# Side-chain requirements of a minibinder against a DUF4242 protein

The target is a bacterial protein containing a DUF4242 domain. Its binding site is formed largely by loops, which present a nonpolar, proline-containing patch bordered by polar and charged residues on the adjoining strands and helices.

Target sequence: MPRYIVERTVPKMSQEEWRDVGNRVVQSAAEMPGVTWIKCSISESEGKTYCEFEAPNAESLREHSRRASLPYDRVIPVEMQVDPSMFR

The starting design is a helical minibinder of 65 residues: GSEPEDEEEWRELRRVMIELRLAALRRGLEKEFEEYARQIFELAGSPKTKIRWARAALERYRRSS

This is the structural model for those sequences.
């Protein structure tokens, strides 16, 4: 399954607002076959989120964002992932 | 009747979006702005919510070199 990072610029949000955003992301993915939210890295100081998904194509993530009512900057294809276990 | 807070908030949103467009033009990103503007309009809810997101984007456009 292809993998993507959705980059967003976000306003400062309360804990409750973050929960609402997370719930909308979950709900949107549940409505869309093949879209799975994996994780999201958040930099509150930079107002940025980088959320990783599996999806059939990038357009599915643009639609996912539309359904979740969340603006995005880019949908970035992840062509390779590496981790320390691959290196001695 | 009209609600002054609503109309003022819509005026403020228009102002912020104009500034965002200008910031995008200075960076050669007008096409990206048009897509982002569409996304802002699709946000659920009041102009206050849209203003918050648009301001966050404007702040980022102004900081990027």

All structures and effects on binding described here are computed rather than measured, and they may be mistaken.

At the start, Tyr36 and Gln39 of the binder's second helix and Leu43 of the following loop gather around target Pro71. The third helix presents Arg52, Trp53, Ala56 and Arg60 to the target segment from Thr9 to Lys12 and its surroundings.

## The helix faces over target Pro11 and Pro71

The first variant carries A56Y, and relative to the starting design its predicted binding deteriorates. Binder Ala56 rests against target Pro11, whereas with tyrosine the binder cannot be placed reliably on the target. A plausible inference is that the third helix passes too close to the proline to admit an aromatic ring.

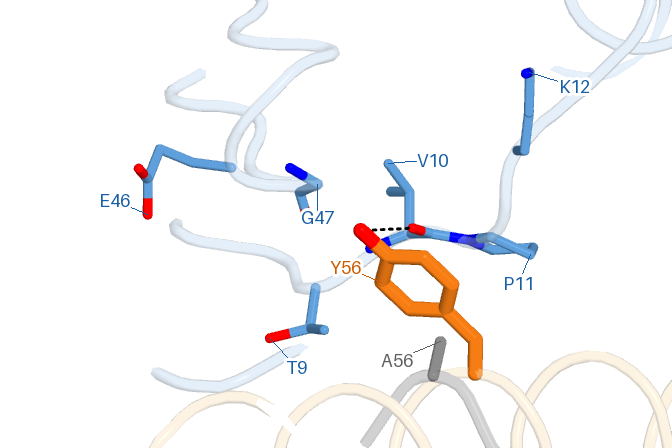
A56Y near target Val10, Pro11 and Lys12, with the old side chain in gray, the new one in orange and target residues in blue. Each close-up shows one of several predicted models, with close polar atoms joined by dashes; a bond that most other predictions lack is treated as absent in the text.

For Y36E, the model reports impaired binding to the target. Binder Tyr36 lies against target Pro71, a favorable kind of pairing because aromatic faces associate well with proline rings. The variant has no dependable bound structure, but glutamate presumably removes that surface and brings a poorly compensated charge to a nonpolar patch.

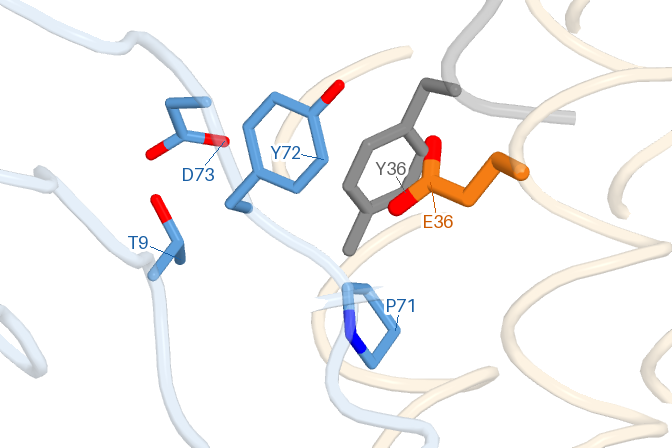
Y36E with target Thr9, Pro71, Tyr72 and Asp73.

After Q39M, R52I and A56M together, predicted affinity is reduced. Binder Gln39 and Arg52 originally form hydrogen bonds to the backbones of target Tyr72 and Lys12, respectively, and Arg52 also pairs with target Glu17. Their nonpolar replacements can do none of this, while Met56 adds bulk beside target Pro11. The binding geometry becomes uncertain, and no single mutation can be blamed.

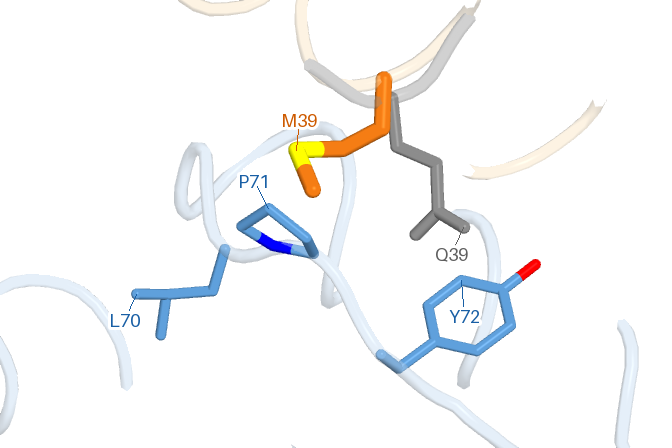
Q39M near target Leu70, Pro71 and Tyr72, with the variant superposed on the earlier design's pose.

Applied together, Y36V, R52F and R60I are predicted to yield a looser binder. They remove the ring beside target Pro71 and the arginines that form salt bridges with target Glu17 and Glu46. No trustworthy arrangement of the complex emerges. These hydrophobic residues seem unable to replace the original interactions, although their separate effects are unknown.

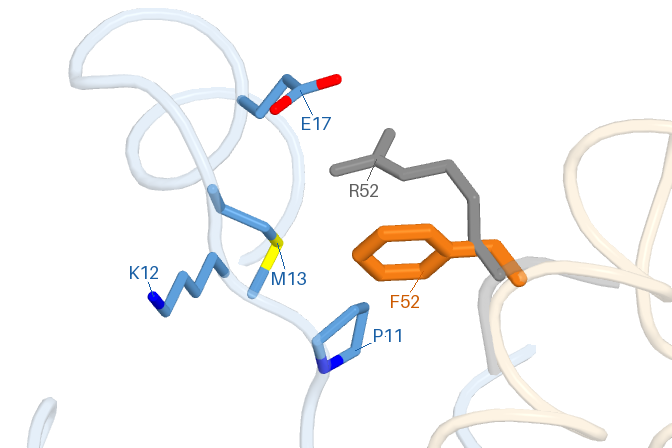
R52F near target Pro11, Lys12, Met13 and Glu17, overlaid on the earlier design's pose.

Our model suggests that Q39F hinders recognition of the target. Binder Gln39 lies along target Pro71 and Tyr72 while its amide bonds to the Tyr72 backbone. The variant's placement is unresolved, but phenylalanine, like the methionine tried earlier, cannot form this bond, which may explain the loss. The starting design remains the best design so far.

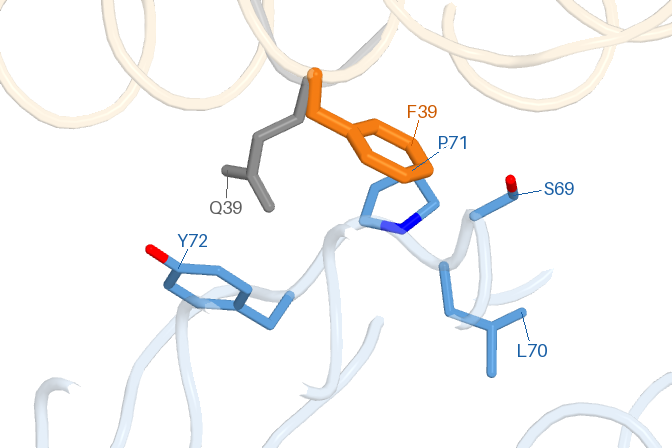
Q39F beside target Ser69 to Tyr72, with the variant laid onto the earlier design's pose.

## The strand surface and the nonpolar patch

With R60K, computed binding stays about level with the best design so far. Binder Arg60 contacts target Thr9 and Lys48 and engages both the backbone and the carboxylate of Glu46. Lysine instead forms a hydrogen bond to Thr9 and a salt bridge to target Asp73, with its charge close to that of Lys48. The gains and losses appear to balance, and arginine is retained.

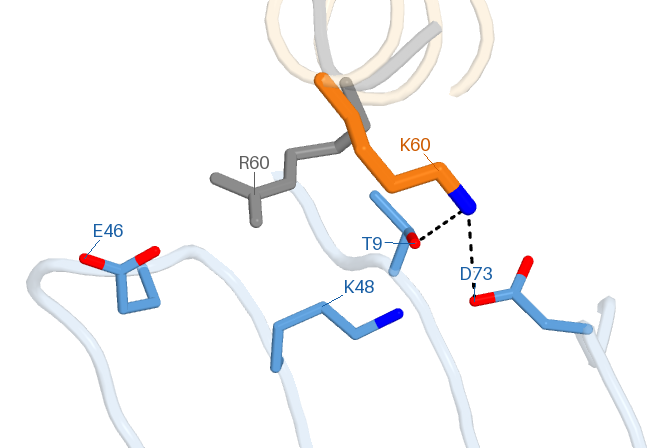
R60K among target Thr9, Glu46, Lys48 and Asp73.

The model's result for W53F is essentially unaltered binding. Binder Trp53 spans target Val10, Pro11, Leu70 and Pro71, joining the two sides of the nonpolar patch. Phenylalanine reaches the same residues, and binder Leu43 gains a contact with target Leu70. A smaller aromatic ring therefore seems sufficient, but it offers no clear advantage and is not carried forward.

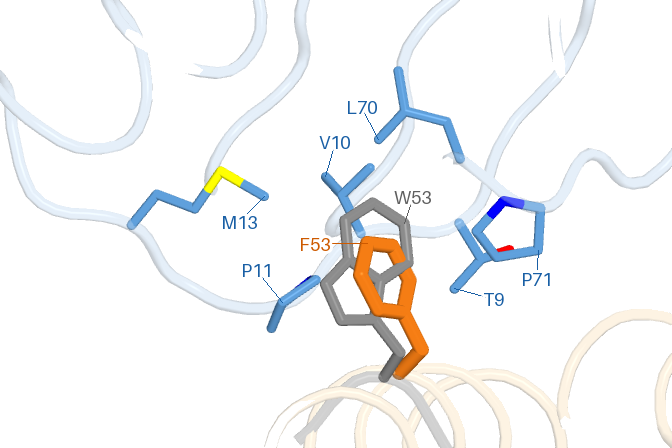
W53F with target Val10, Pro11, Leu70 and Pro71.

Expected affinity falls after the combination of Y36M, I40S and W53M. Binder Tyr36 and Trp53 both meet target Pro71, which Ile40 of the second helix only grazes. Once the rings give way to flexible chains and the isoleucine to a small polar residue, the model cannot settle on a bound position. Loss of the enclosure around Pro71 is a likely cause, though no one mutation is isolated.

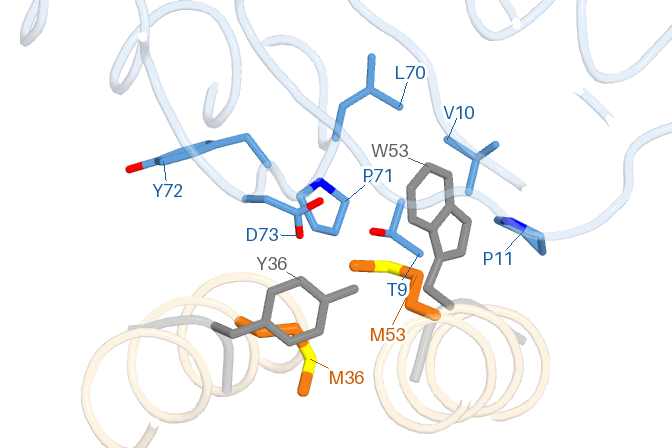
W53M and Y36M near target Val10, Pro11, Leu70 and Pro71, superposed on the earlier design's pose.

## The binder loop and its neighboring helices

L43V yields a binder predicted to be about equivalent to the best design so far, which is still the starting one. Binder Leu43 touches target Ser69 and Pro71, whereas the shorter valine touches Arg66 and Ser69. The new contact may offset the lost one, and the mutation is not kept.

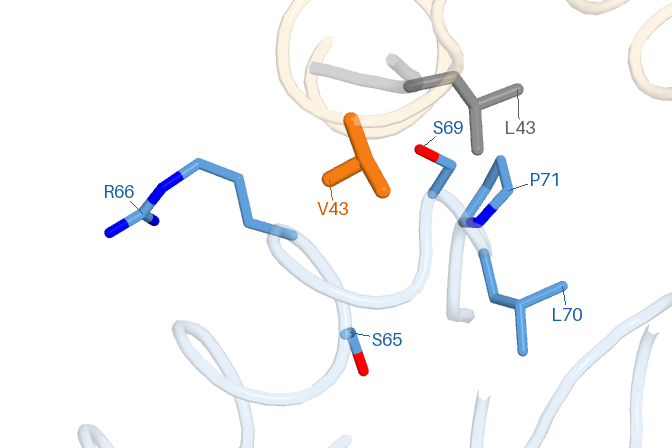
L43V near target Arg66, Ser69 and Pro71, with the old binder laid onto the new pose.

The calculations suggest that L43M enhances recognition of the target. Binder Met43 meets target Ser69 and Pro71 just as leucine does, but the backbone of neighboring binder Ala44 now forms a hydrogen bond to Ser69. The longer, unbranched side chain may let the loop settle into a better position while preserving its nonpolar contacts. This variant becomes the best design so far.

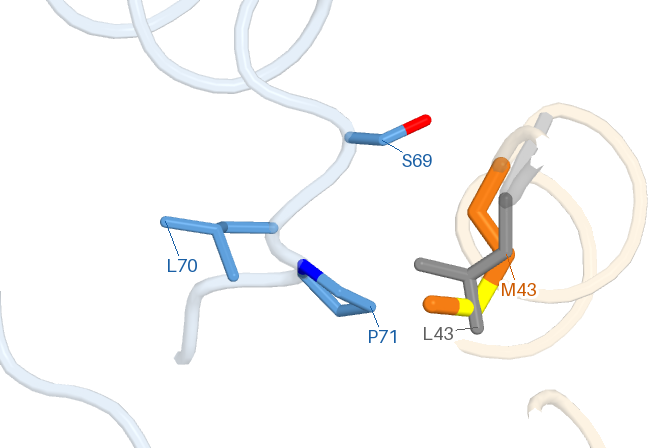
L43M beside target Ser69, Leu70 and Pro71.

The next variant adds L25R, A44K and A57Q, and relative to the best design so far, predicted binding improves greatly. On the third helix, binder Ala57 scarcely reaches target Thr9, whereas Gln57 lies against it and forms hydrogen bonds to both Thr9 and Asp73. Binder Lys44 keeps the backbone bond to target Ser69, and position 25, on the first helix, makes no persistent target contact before or after. A contact between binder Ala56 and target Val10 is lost.

Gln57 offers the most visible explanation, since an amide suits a neighboring hydroxyl and carboxylate, but its contribution is not tested alone. All three mutations are carried forward with L43M.

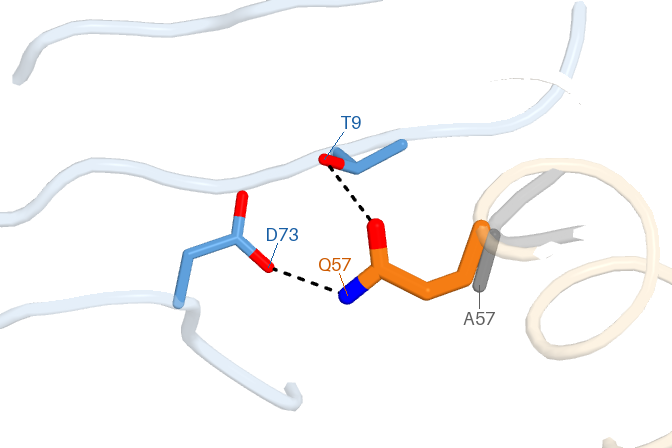
A57Q with target Thr9 and Asp73.

## The rim of the interface

For R52Y, the model returns impaired binding. Binder Tyr52 preserves the arginine's contact with target Pro11 and its hydrogen bond to the Lys12 backbone, but loses the salt bridge to target Glu17. Because the other interactions survive, the comparison points to the positive charge as the useful feature. Arg52 stays.

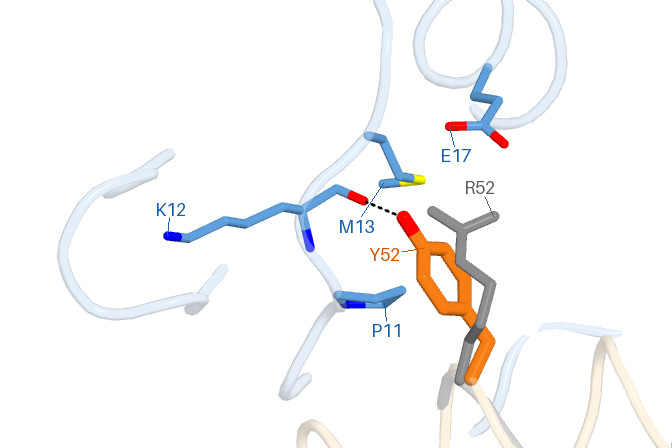
R52Y near target Pro11, Lys12, Met13 and Glu17.

Modelled affinity after M43T is sharply reduced, so methionine is kept. In the best design so far, binder Met43 rests on target Pro71, while threonine touches Ser69 instead. A short, polar side chain probably covers this nonpolar surface poorly. However, valine also loses Pro71 in the starting design at little apparent cost, so that contact alone does not explain the size of the drop.

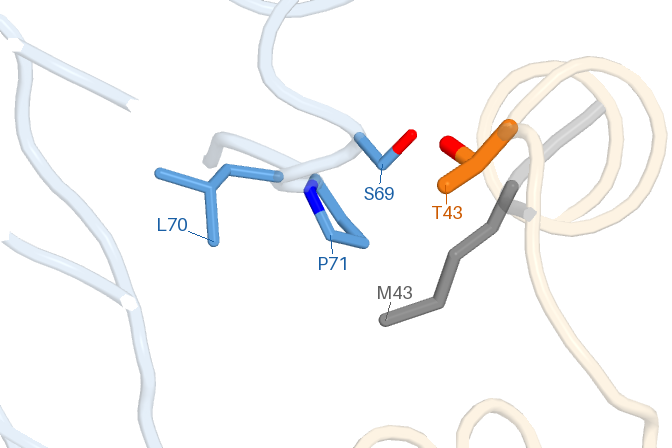
M43T beside target Ser69, Leu70 and Pro71.

R60Y, applied to this design, is predicted to yield a tighter binder. At this stage binder Arg60 forms a hydrogen bond to target Thr9 and a salt bridge to Asp73, but sits close to the positive charge of Lys48. Tyrosine gives up those polar bonds while still lying against Thr9 and Lys48, and binder Arg63 gains a contact with target Glu46.

A neutral ring may relieve a repulsion that arginine and lysine both experience here, particularly as binder Gln57 already provides partners for Thr9 and Asp73. R60Y is carried forward.

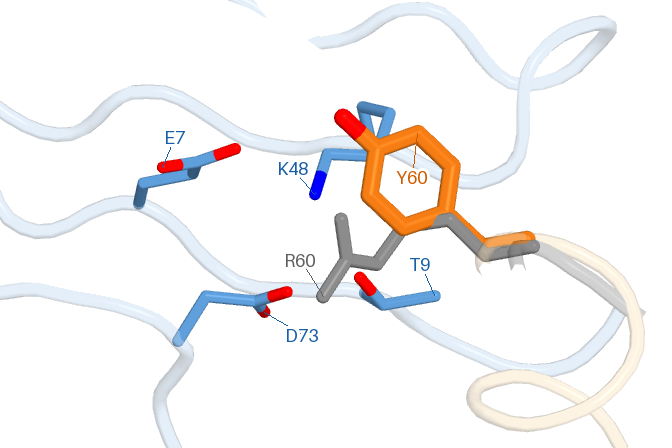
R60Y among target Glu7, Thr9, Lys48 and Asp73.

## The first helix and the center of the interface

Our model suggests that R27A has no appreciable effect on recognition of the target. Neither arginine nor alanine at this position on the binder's first helix makes a lasting target contact, which is consistent with the neutral result. The mutation is not adopted.

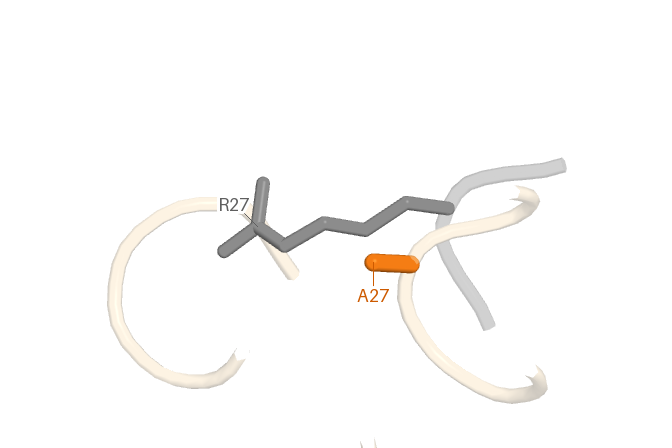
R27A, with no target residue near enough to be drawn.

When W53M is made on its own, predicted binding deteriorates severely relative to the best design so far. Binder Trp53 contacts target Val10, Pro11, Leu70 and Pro71, but methionine retains only Pro71, and the backbone bond from binder Lys44 to target Ser69 also disappears. Given the earlier tolerance of phenylalanine, this patch appears to need a broad, rigid aromatic surface as well as hydrophobicity. Trp53 is retained.

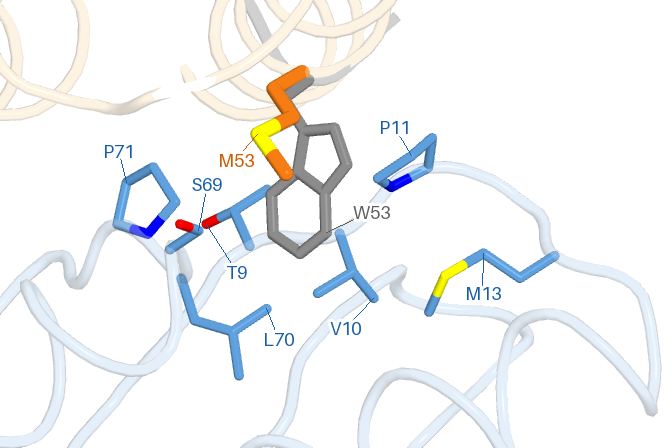
W53M with target Val10, Pro11, Ser69, Leu70 and Pro71.

## The interface as a whole

The best design overall carries L25R, L43M, A44K, A57Q and R60Y. It is predicted to bind far better than the starting design, and its interface is modelled with confidence.

Final sequence: GSEPEDEEEWRELRRVMIELRLAARRRGLEKEFEEYARQIFEMKGSPKTKIRWARAQLEYYRRSS

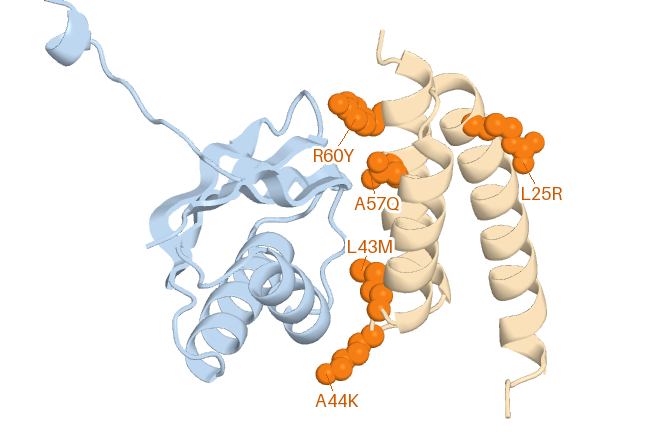
The final complex, with the target in pale blue, the binder in pale orange and side chains that differ from the start as orange spheres.

The predictions favor a binder that covers the target's prolines with a well-fitted nonpolar surface. An aromatic residue at binder position 53 spans target Pro11 and Pro71, while binder Tyr36, Ile40 and Met43 surround Pro71 and the small Ala56 fits against Pro11. Methionine is the preferred residue among those tried at position 43.

Around this center, the favored design matches the target's polar groups. Binder Gln39 and Glu35 form hydrogen bonds to target Tyr72, the backbone of position 44 to Ser69, and Gln57 to Thr9 and Asp73. Binder Arg52 and Arg63 pair with target Glu17 and Glu46, respectively, while a neutral tyrosine at position 60 suits the neighborhood of target Lys48.

The same predictions argue against a bulky residue at binder position 56, an acid at 36, a nonpolar replacement at 39, threonine at 43, loss of the positive charge at 52, and a flexible chain in place of the ring at 53.